A nanobody against the PrmC methyltransferase, one swap at a time

The most distinctive feature of this site is a helical lysine on the target, a long, positively charged residue that the starting binder contacts from several sides at once. The target is the peptide chain release factor N(5)-glutamine methyltransferase from Eubacteriales, an enzyme that methylates a glutamine in the factors that end protein synthesis. All structures and all changes in binding described here were computed; none was measured.

Target sequence: MPRPDTEPLVEEIIELTKDKKMLNIVDIGTGSGAISVSLAKYIDNCHVYSLDISEKALSIGKKNAISNKVNSKIDFIESNLFSGIKDKNIKLDLIVSNPPYIRKKDIDTLHTQVKDYEPYIALEGGEDGLDFYRSITKESVCYLKDGGILAFEVGHDQAKDVYDIMKDNGYSKIYTKKDLQGIDRVVIGYKL

Starting nanobody, 121 residues: QVQLVESGGGLVQAGGSLRLSCAASGFTFSLLMTWWYRQAPGKEREWVAAIEYDGAYTWYADSVKGRFTISRDNAKNTVYLQMNSLKPEDTAVYYCNVLTRSRSRGLEDYWGQGTQVTVSA

Predicted complex (target, then binder):
């Protein structure tokens, strides 16, 4: 099992997939690769496509994968959402993402140091903070196998909206998972 | 006025064919990926097919692969769904859909009114 302070998203995915063989996984907006590296480390038979628009983030992710000895299980690909895998004709078992969730109006009230560590544009998710969830969910139907899983980390007040986005796009068996503080942090849905 | 209008639905015997059209007004399909969805009574909305803005990539749900073909004619601002070898299970209202930026809100879904397809045994 992951460390006690491991992200609820990773823990739930590991539980959902522990009896499965050979998973193809995409991590959208991988950043430093934390989700990808954790999944590759704890899921025995998987291949992870770690997608990000930022070459700098991908470079950091590659170093982290090497340090954790999972680099053979992960492809790091420069991509705007799914664009980097269109040509690969891949059907996925799992799509996972922790996209930006901060609304445009809330960005103006953020502490300066948060803005310094993350690009200002990467923090913006549209007027209601949900544009990345909408775009990823809409495109994900094209890449998931039937029975495939879409999994998101969400901001503290976004779980219901993300649930509804998934439902409107034909996902089923949609549920949420809480962190240790009892806050909804994960939304899971199945493509039928 | 921004609108999507589906047409081409109807009643058909199992094994038959229909061609659905989705015509856009108020915006240009040649800049947008387009999806087909369907919804049968009492069921959740189900994705069917998708096509990239230039037609270079297409995607299909497993339930329709090999039977349905999505295509587009950007000169006519229209997307098509050719449905062959129809089954009673294909009975549903079929919707076309785009996701595009609004001027003030970011990305929004736009849906047509739907067209009924009924496949009799």
């Amino acid at each position: 099992m992951p460390r006690p302070d491991t992200e609820p998203l990773v823990e739930e995915i590991i539980e959902l997939t522990k009896d499965k063989k050979m998973l193809n996984i995409v991590d959208i907006g991988t950043g430093s690769g934390a989700i990808s590296v954790s999944l590759a480390k704890y899921i025995d038979n998987c291949h992870v496509y770690s997608l990000d628009i930022s070459e700098k983030a991908l470079s950091i992710g590659k170093k982290n994968a090497i340090s954790n000895k999972v680099n053979s299980k992960i492809d790091f690909i420069e991509s705007n959402l799914f664009s980097g895998i269109k040509d690969k004709n891949i059907k996925l078992d799992l799509i996972v993402s922790n996209p930006p969730y901060i609304r445009k109006k809330d960005i103006d009230t953020l502490h300066t140091q948060v803005k310094d560590y993350e690009p200002y544009i990467a923090l913006e998710g549209g007027e209601d903070g949900l544009d990345f969830y909408r775009s990823i969910t809409k495109e994900s139907v094209c890449y998931l196998k039937d029975g495939g899983i879409l999994a998101f980390e969400v901001g503290h007040d976004q779980a219901k909206d993300v649930y509804d986005i998934m439902k409107d796009n034909g996902y089923s068996k949609i549920y949420t998972k809480k962190d240790l503080q009892g806050i909804d942090r994960v939304v899971i849905g199945y493509k039928l | 006025q921004v609108q999507l209008v589906e047409s081409g639905g109807g009643l058909v015997q199992a094994g038959g064919s229909l061609r659905l059209s989705c015509a856009a007004s108020g915006f240009t399909f040649s800049l947008l990926m387009t999806w087909w969805y369907r919804q049968a009574p009492g069921k959740e909305r189900e994705w069917v097919a998708a096509i990239e803005y230039d037609g270079a990539y297409t995607w299909y749900a497993d339930s329709v692969k090999g039977r349905f073909t999505i295509s587009r004619d950007n000169a006519k601002n229209t997307v098509y769904l050719q449905m062959n070898s129809l089954k009673p299970e294909d009975t549903a209202v079929y919707y076309c859909n785009v996701l595009t930026r609004s001027r003030s809100r970011g990305l929004e879904d736009y849906w047509g009114q739907g067209t009924q397809v009924t496949v009799s045994a």

Numbering is sequential along each chain. The lysine is K138 of the target. In the starting model the binder's W35 (CDR1) lay against it, N97 (CDR3) hydrogen-bonded to it, L99 (CDR3) packed on it and D109 (CDR3) formed a salt bridge with it. Further out, the binder's E52 (CDR2) paired with the target's K86, its W47 and W59 covered the target's C142, and its L107 (CDR3) sat on the target's D131.

The first candidate carried L32I, in CDR1. L32 had made no steady contact with the target. The swap was predicted to bind about as well as the start, so the running best did not change. I32 made no steady contact either, and although R45 of the binder lost a hydrogen bond to the backbone of the target's D168, the ranking hardly registered it.

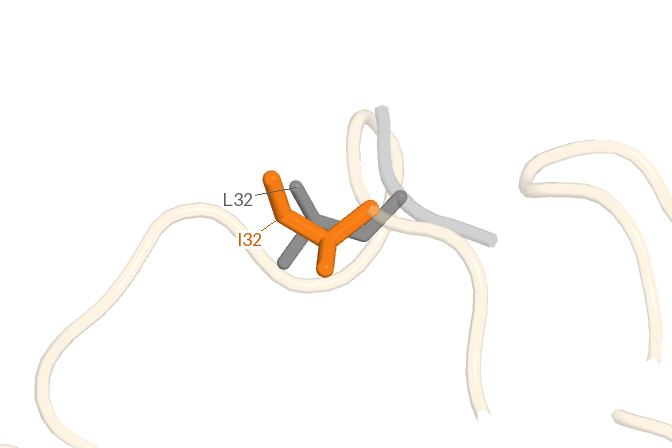
L32I, with the old side chain gray and the new one orange; target residues would be blue, but none is close enough to be drawn. The close-ups each come from a single predicted structure, whose polar contacts are dashed; only those that persist from model to model count as bonds in the text.

The second candidate carried E52D, in CDR2. E52 had held a salt bridge with the target's K86. The swap was predicted to bind better and became the running best. D52 kept the same salt bridge, so the listed contacts do not explain the gain; the shorter acid, having less freedom to move, may simply hold the pairing more firmly.

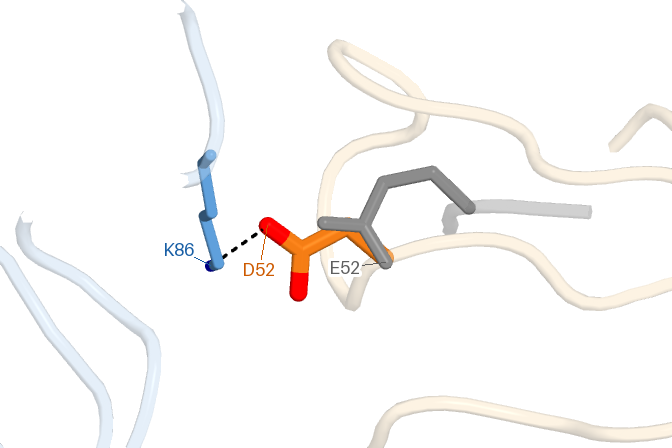
E52D, with K86 of the target.

Next came L107K, in CDR3. L107 had packed on the target's D131 and hydrogen-bonded to it through its own backbone. There was a large predicted loss, and the swap was dropped. The model could no longer place the binder with confidence, so no new contacts can be read. The likely reason is that a charged side chain replaced an oily one, with the target's positively charged R134 close by.

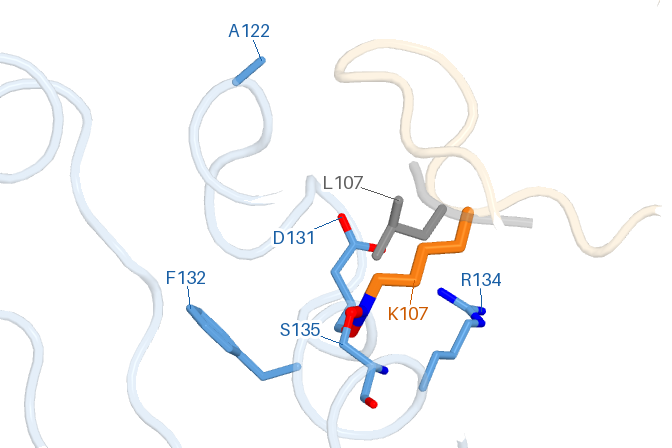
L107K, with A122, D131, F132, R134 and S135 of the target.

The fourth candidate joined two swaps, T28N/Y53K, in CDR1 and CDR2. Neither old residue had a steady contact with the target. The pair ranked higher than the running best and replaced it. Neither N28 nor K53 gained a steady contact, so the interface does not account for the improvement, and nothing here separates one swap from the other.

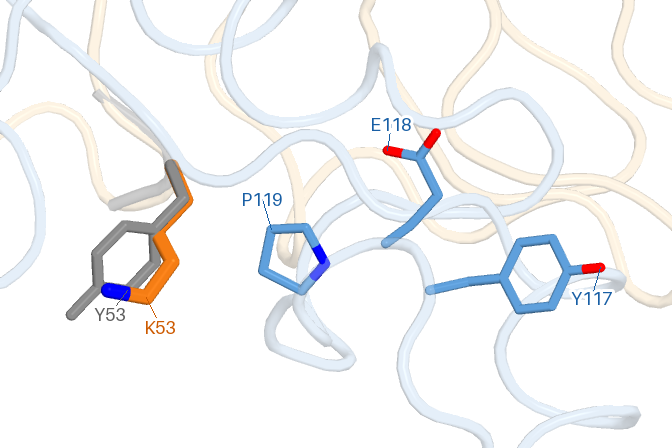
Y53K, from the pair T28N/Y53K, with Y117, E118 and P119 of the target.

D52V followed, at the CDR2 position that paired with the target's K86. This candidate was predicted to bind far worse, and D52 stayed. The model gave no placement it could trust. Valine has no charge to offer a lysine, which is probably what cost the binder here.

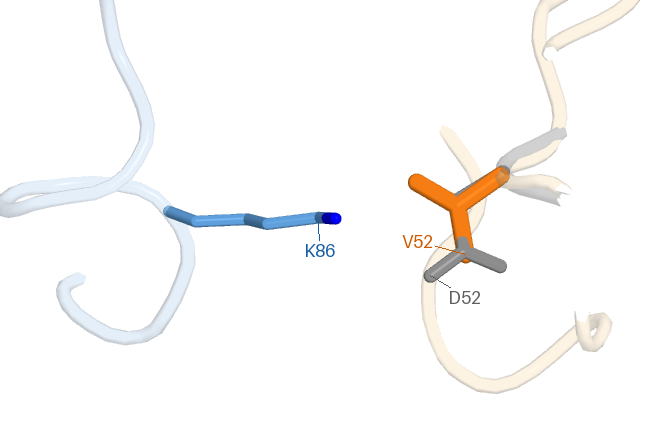
D52V, laid onto the earlier design's pose, with K86 of the target.

W35M changed the CDR1 tryptophan, which had packed on the target's K138 and E139 and hydrogen-bonded to the backbone of K138. It ranked far lower and was not kept. M35 still packed on K138, but the contact with E139 and the hydrogen bond were gone, and the whole pose shifted. Y37 of the binder picked up a hydrogen bond to the backbone of the target's N169, while R45, D62 and L99 lost contacts with D168, D146 and R134. Methionine is smaller and has no aromatic ring, so it probably could not cover the same surface.

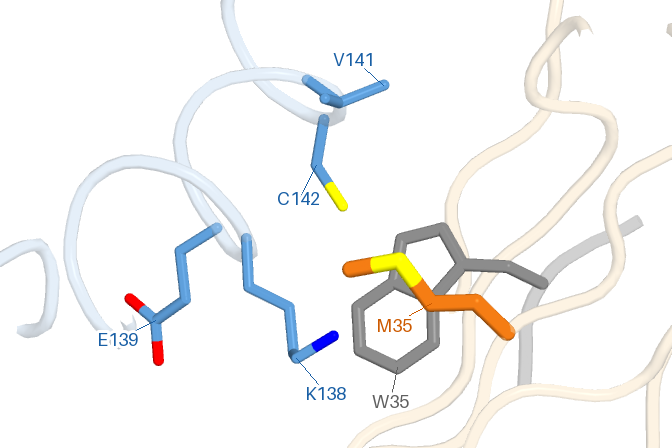
W35M, with K138, E139, V141 and C142 of the target.

D52E/L107V paired a return to glutamate in CDR2 with a smaller oily residue in CDR3. D52 had bridged to the target's K86, and L107 had packed on D131 with its backbone hydrogen-bonded there. The result was a large predicted loss, and neither swap was carried forward. E52 kept its salt bridge, and V107 kept the backbone hydrogen bond and touched both D131 and R134. Yet the pose shifted, and the binder's R101 lost a salt bridge with D131, W59 its packing on K86 and L99 its packing on R134. Valine's smaller bulk may have let the loop settle differently, but the two swaps cannot be told apart.

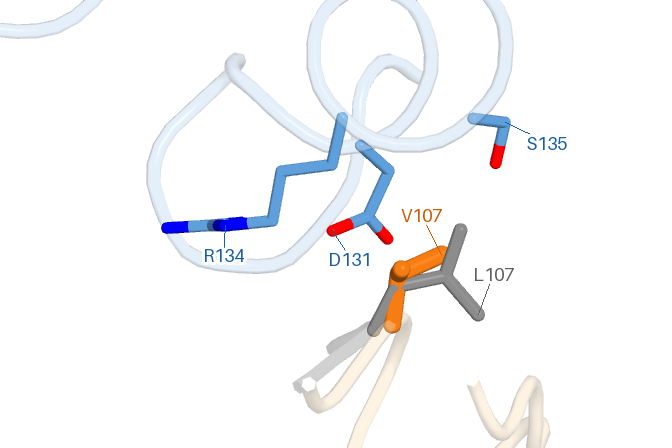
L107V, from the pair D52E/L107V, with D131, R134 and S135 of the target.

L107P tried proline at the same CDR3 position, where leucine packed on the target's D131 and held it with a backbone hydrogen bond. It was predicted to bind far worse, and leucine stayed. P107 still packed on D131, but the backbone hydrogen bond disappeared, along with the salt bridge from R101 to D131 and the packing of L99 on R134. Proline is the residue least able to make backbone hydrogen bonds, which probably explains the first of these losses.

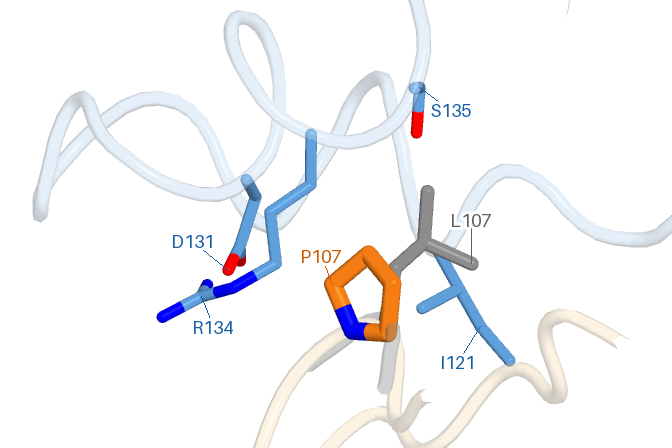
L107P, with I121, D131, R134 and S135 of the target.

G106N altered the neighboring CDR3 residue. G106, with no side chain, had only brushed the target's E127 and D131. The swap brought a predicted gain and became the running best. The side chain of N106 hydrogen-bonded to the backbone of the target's E127 and D128 and packed on both, while the binder's R105 formed a salt bridge with E127. Y37 let go of the target's N169, and R45 of D168. The gain plausibly came from giving this spot a polar side chain where there had been none.

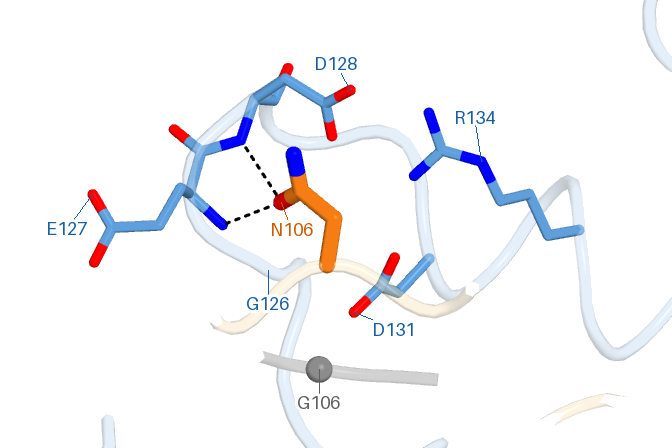
G106N, with G126, E127, D128, D131 and R134 of the target.

L31F/L99I changed CDR1 and CDR3 together. L31 had no steady contact with the target, and L99 packed on K138. The pair ranked far lower and was set aside. No reliable placement came out of the model, so the contacts cannot say which swap did the harm. Isoleucine is as oily as leucine but differently branched, and its fit against K138 may have suffered.

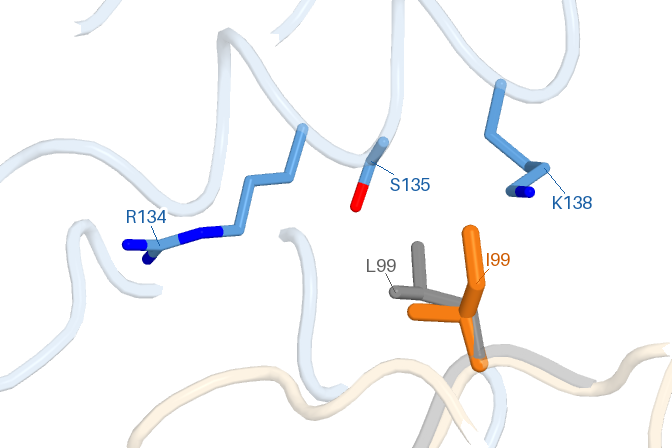
L99I, from the pair L31F/L99I, laid onto the earlier design's pose, with R134, S135 and K138 of the target.

M33R put a positive charge into CDR1, where M33 had packed on the target's E139. A large predicted loss followed, and methionine stayed. The binder's placement was no longer trustworthy. Attraction to the acidic E139 might have been hoped for, but arginine is bulkier and also sits near the positively charged K86, which may have outweighed it.

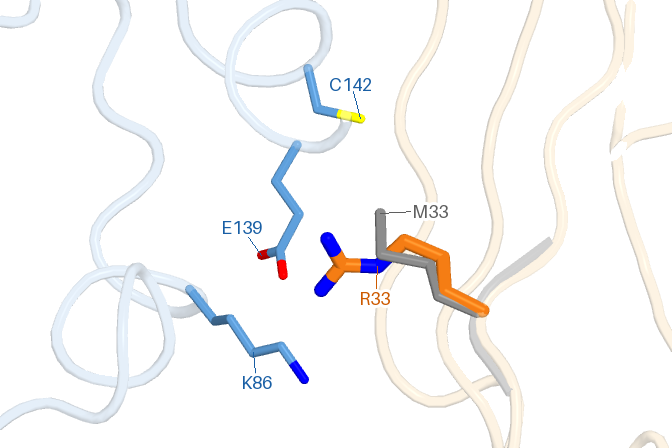
M33R, laid onto the earlier design's pose, with K86, E139 and C142 of the target.

A50L enlarged a small CDR2 residue that made only a slight contact with the target's C142. This candidate was predicted to bind far worse, and alanine was retained. Again the model could not settle on a pose. Leucine is considerably larger, and crowding is the likeliest reason.

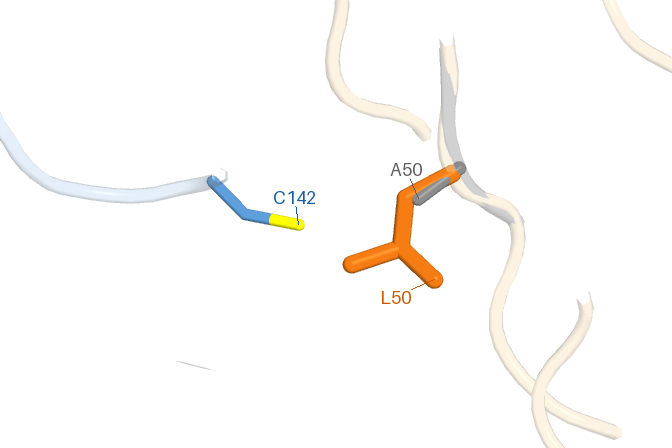
A50L, laid onto the earlier design's pose, with C142 of the target.

L32I then came up a second time, now on a background carrying D52, N28, K53 and N106. L32 still had no steady contact with the target. This time the swap was predicted to bind better, and it became the running best. I32 itself touched nothing steadily, but W35 of the binder now also packed on the target's C142 and Y37 hydrogen-bonded to K138, while R105 lost its salt bridge with E127. Any benefit was presumably indirect, and the contacts do not show why the background mattered.

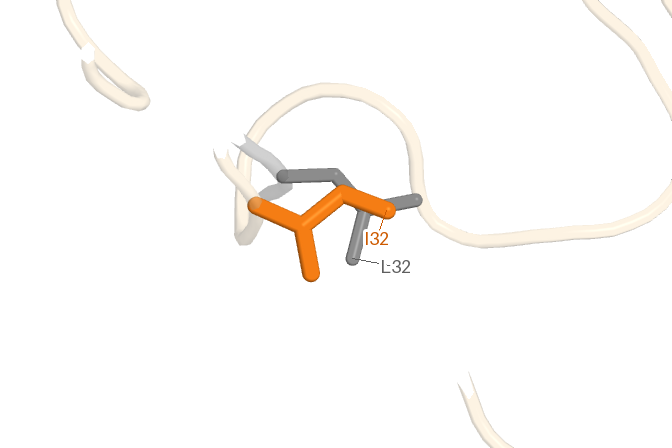
L32I on the later background; no target residue is close enough to be drawn.

W35I returned to the CDR1 tryptophan, which packed on the target's K138, E139 and C142. The swap ranked far lower, and tryptophan stayed. The model offered no dependable pose. Isoleucine is oily but much smaller and not aromatic, so it probably leaves much of that surface uncovered.

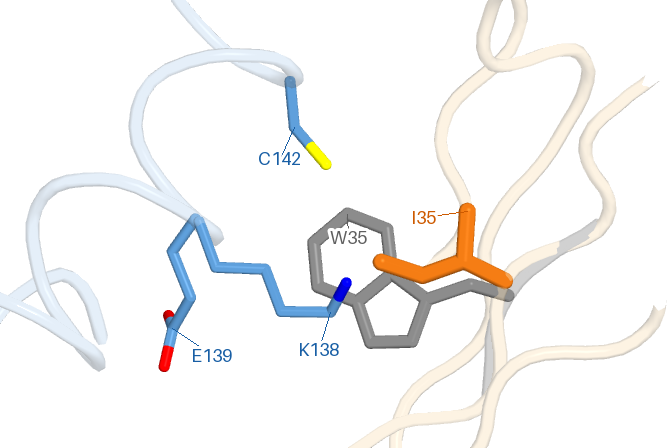
W35I, laid onto the earlier design's pose, with K138, E139 and C142 of the target.

S104A trimmed a CDR3 serine that just grazed the target's E127. It came out level with the running best, which stayed as it was. A104 grazed E127 in the same way, although the binder's R105 no longer packed on the target's K104 and E127. Serine and alanine are close in size, which fits so small an effect.

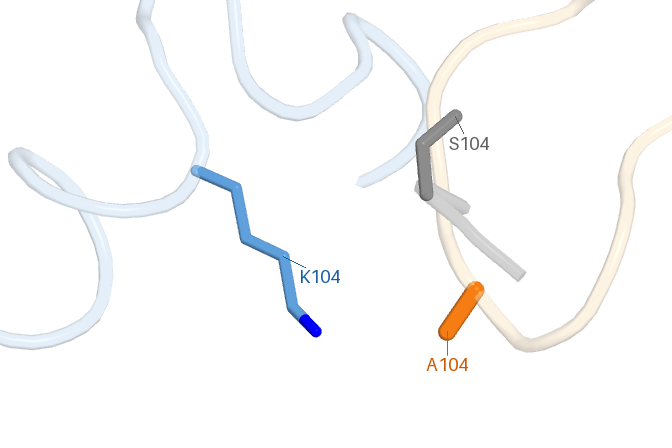
S104A, with the old binder laid onto the new pose and K104 of the target.

W35D placed an acid where the tryptophan covered the target's K138, E139 and C142. It was predicted to bind far worse and was not adopted. No confident placement emerged. Aspartate is small, lacks an aromatic ring and carries the same charge as E139, so attraction to K138 was probably not enough to compensate.

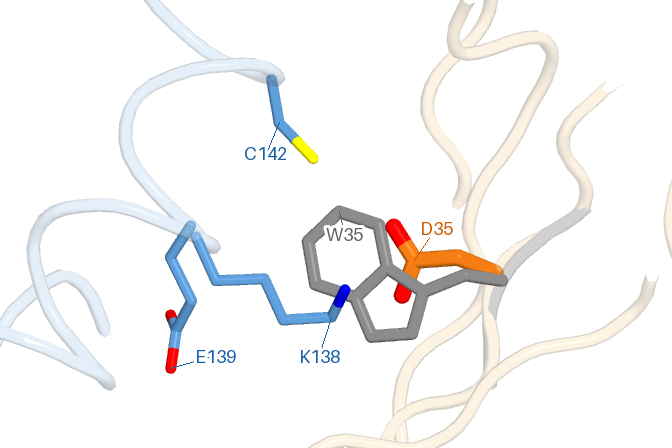
W35D, laid onto the earlier design's pose, with K138, E139 and C142 of the target.

S104I/D109I put oily residues at two CDR3 positions. S104 had grazed the target's E127, and D109 had held a salt bridge with K138. The pair brought a large predicted loss and was rejected. The model lost its confident pose here too. Isoleucine cannot replace the charge that D109 offered K138, a probable cause, though the swap at S104 may have contributed.

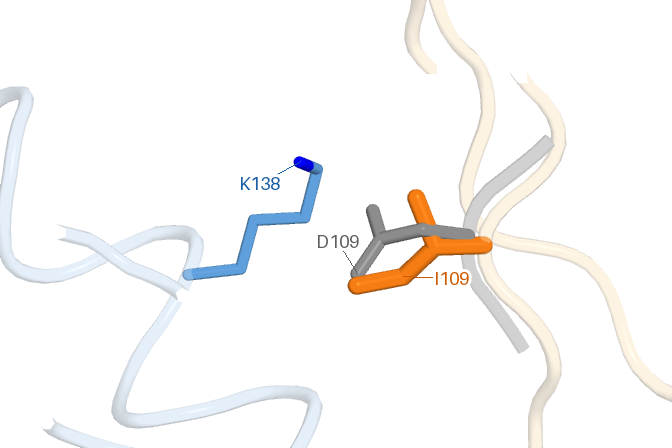
D109I, from the pair S104I/D109I, laid onto the earlier design's pose, with K138 of the target.

The best design overall was therefore the one carrying T28N, L32I, E52D, Y53K and G106N. It was predicted to bind far better than the start, with a confidently modelled interface.

Final nanobody: QVQLVESGGGLVQAGGSLRLSCAASGFNFSLIMTWWYRQAPGKEREWVAAIDKDGAYTWYADSVKGRFTISRDNAKNTVYLQMNSLKPEDTAVYYCNVLTRSRSRNLEDYWGQGTQVTVSA

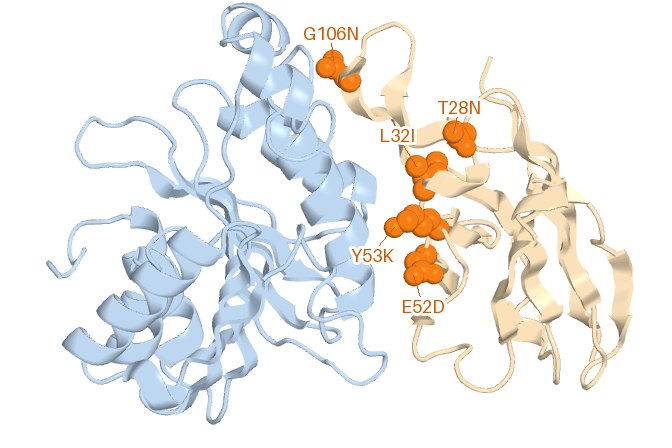
The whole final complex, with the target pale blue, the binder pale orange and the side chains that differ from the start as orange spheres.

What the predictions favor is a binder built around the target's K138. Position 35 should be a large aromatic: tryptophan covered K138, E139 and C142, and methionine, isoleucine and aspartate all ranked far lower. An acid at 109 suits K138 as well, though its loss was tested only alongside another swap. Position 52 should carry an acid for K86, with aspartate ahead of glutamate and valine a poor choice. Leucine is favored at 107, by D131: lysine and proline each brought large predicted losses, and valine did so in company with D52E. Asparagine is favored over glycine at 106, where it reaches the backbone of E127 and D128.

Things to avoid are arginine at 33, against E139, and a bulky residue at 50, near C142. Leucine at 99 is best kept, with the caution that isoleucine was tried only in a pair. Position 104 tolerates alanine. The gains from N28 with K53, and from I32 on the later background, are predictions without a visible cause in the contacts, so they are weaker guides for other designs.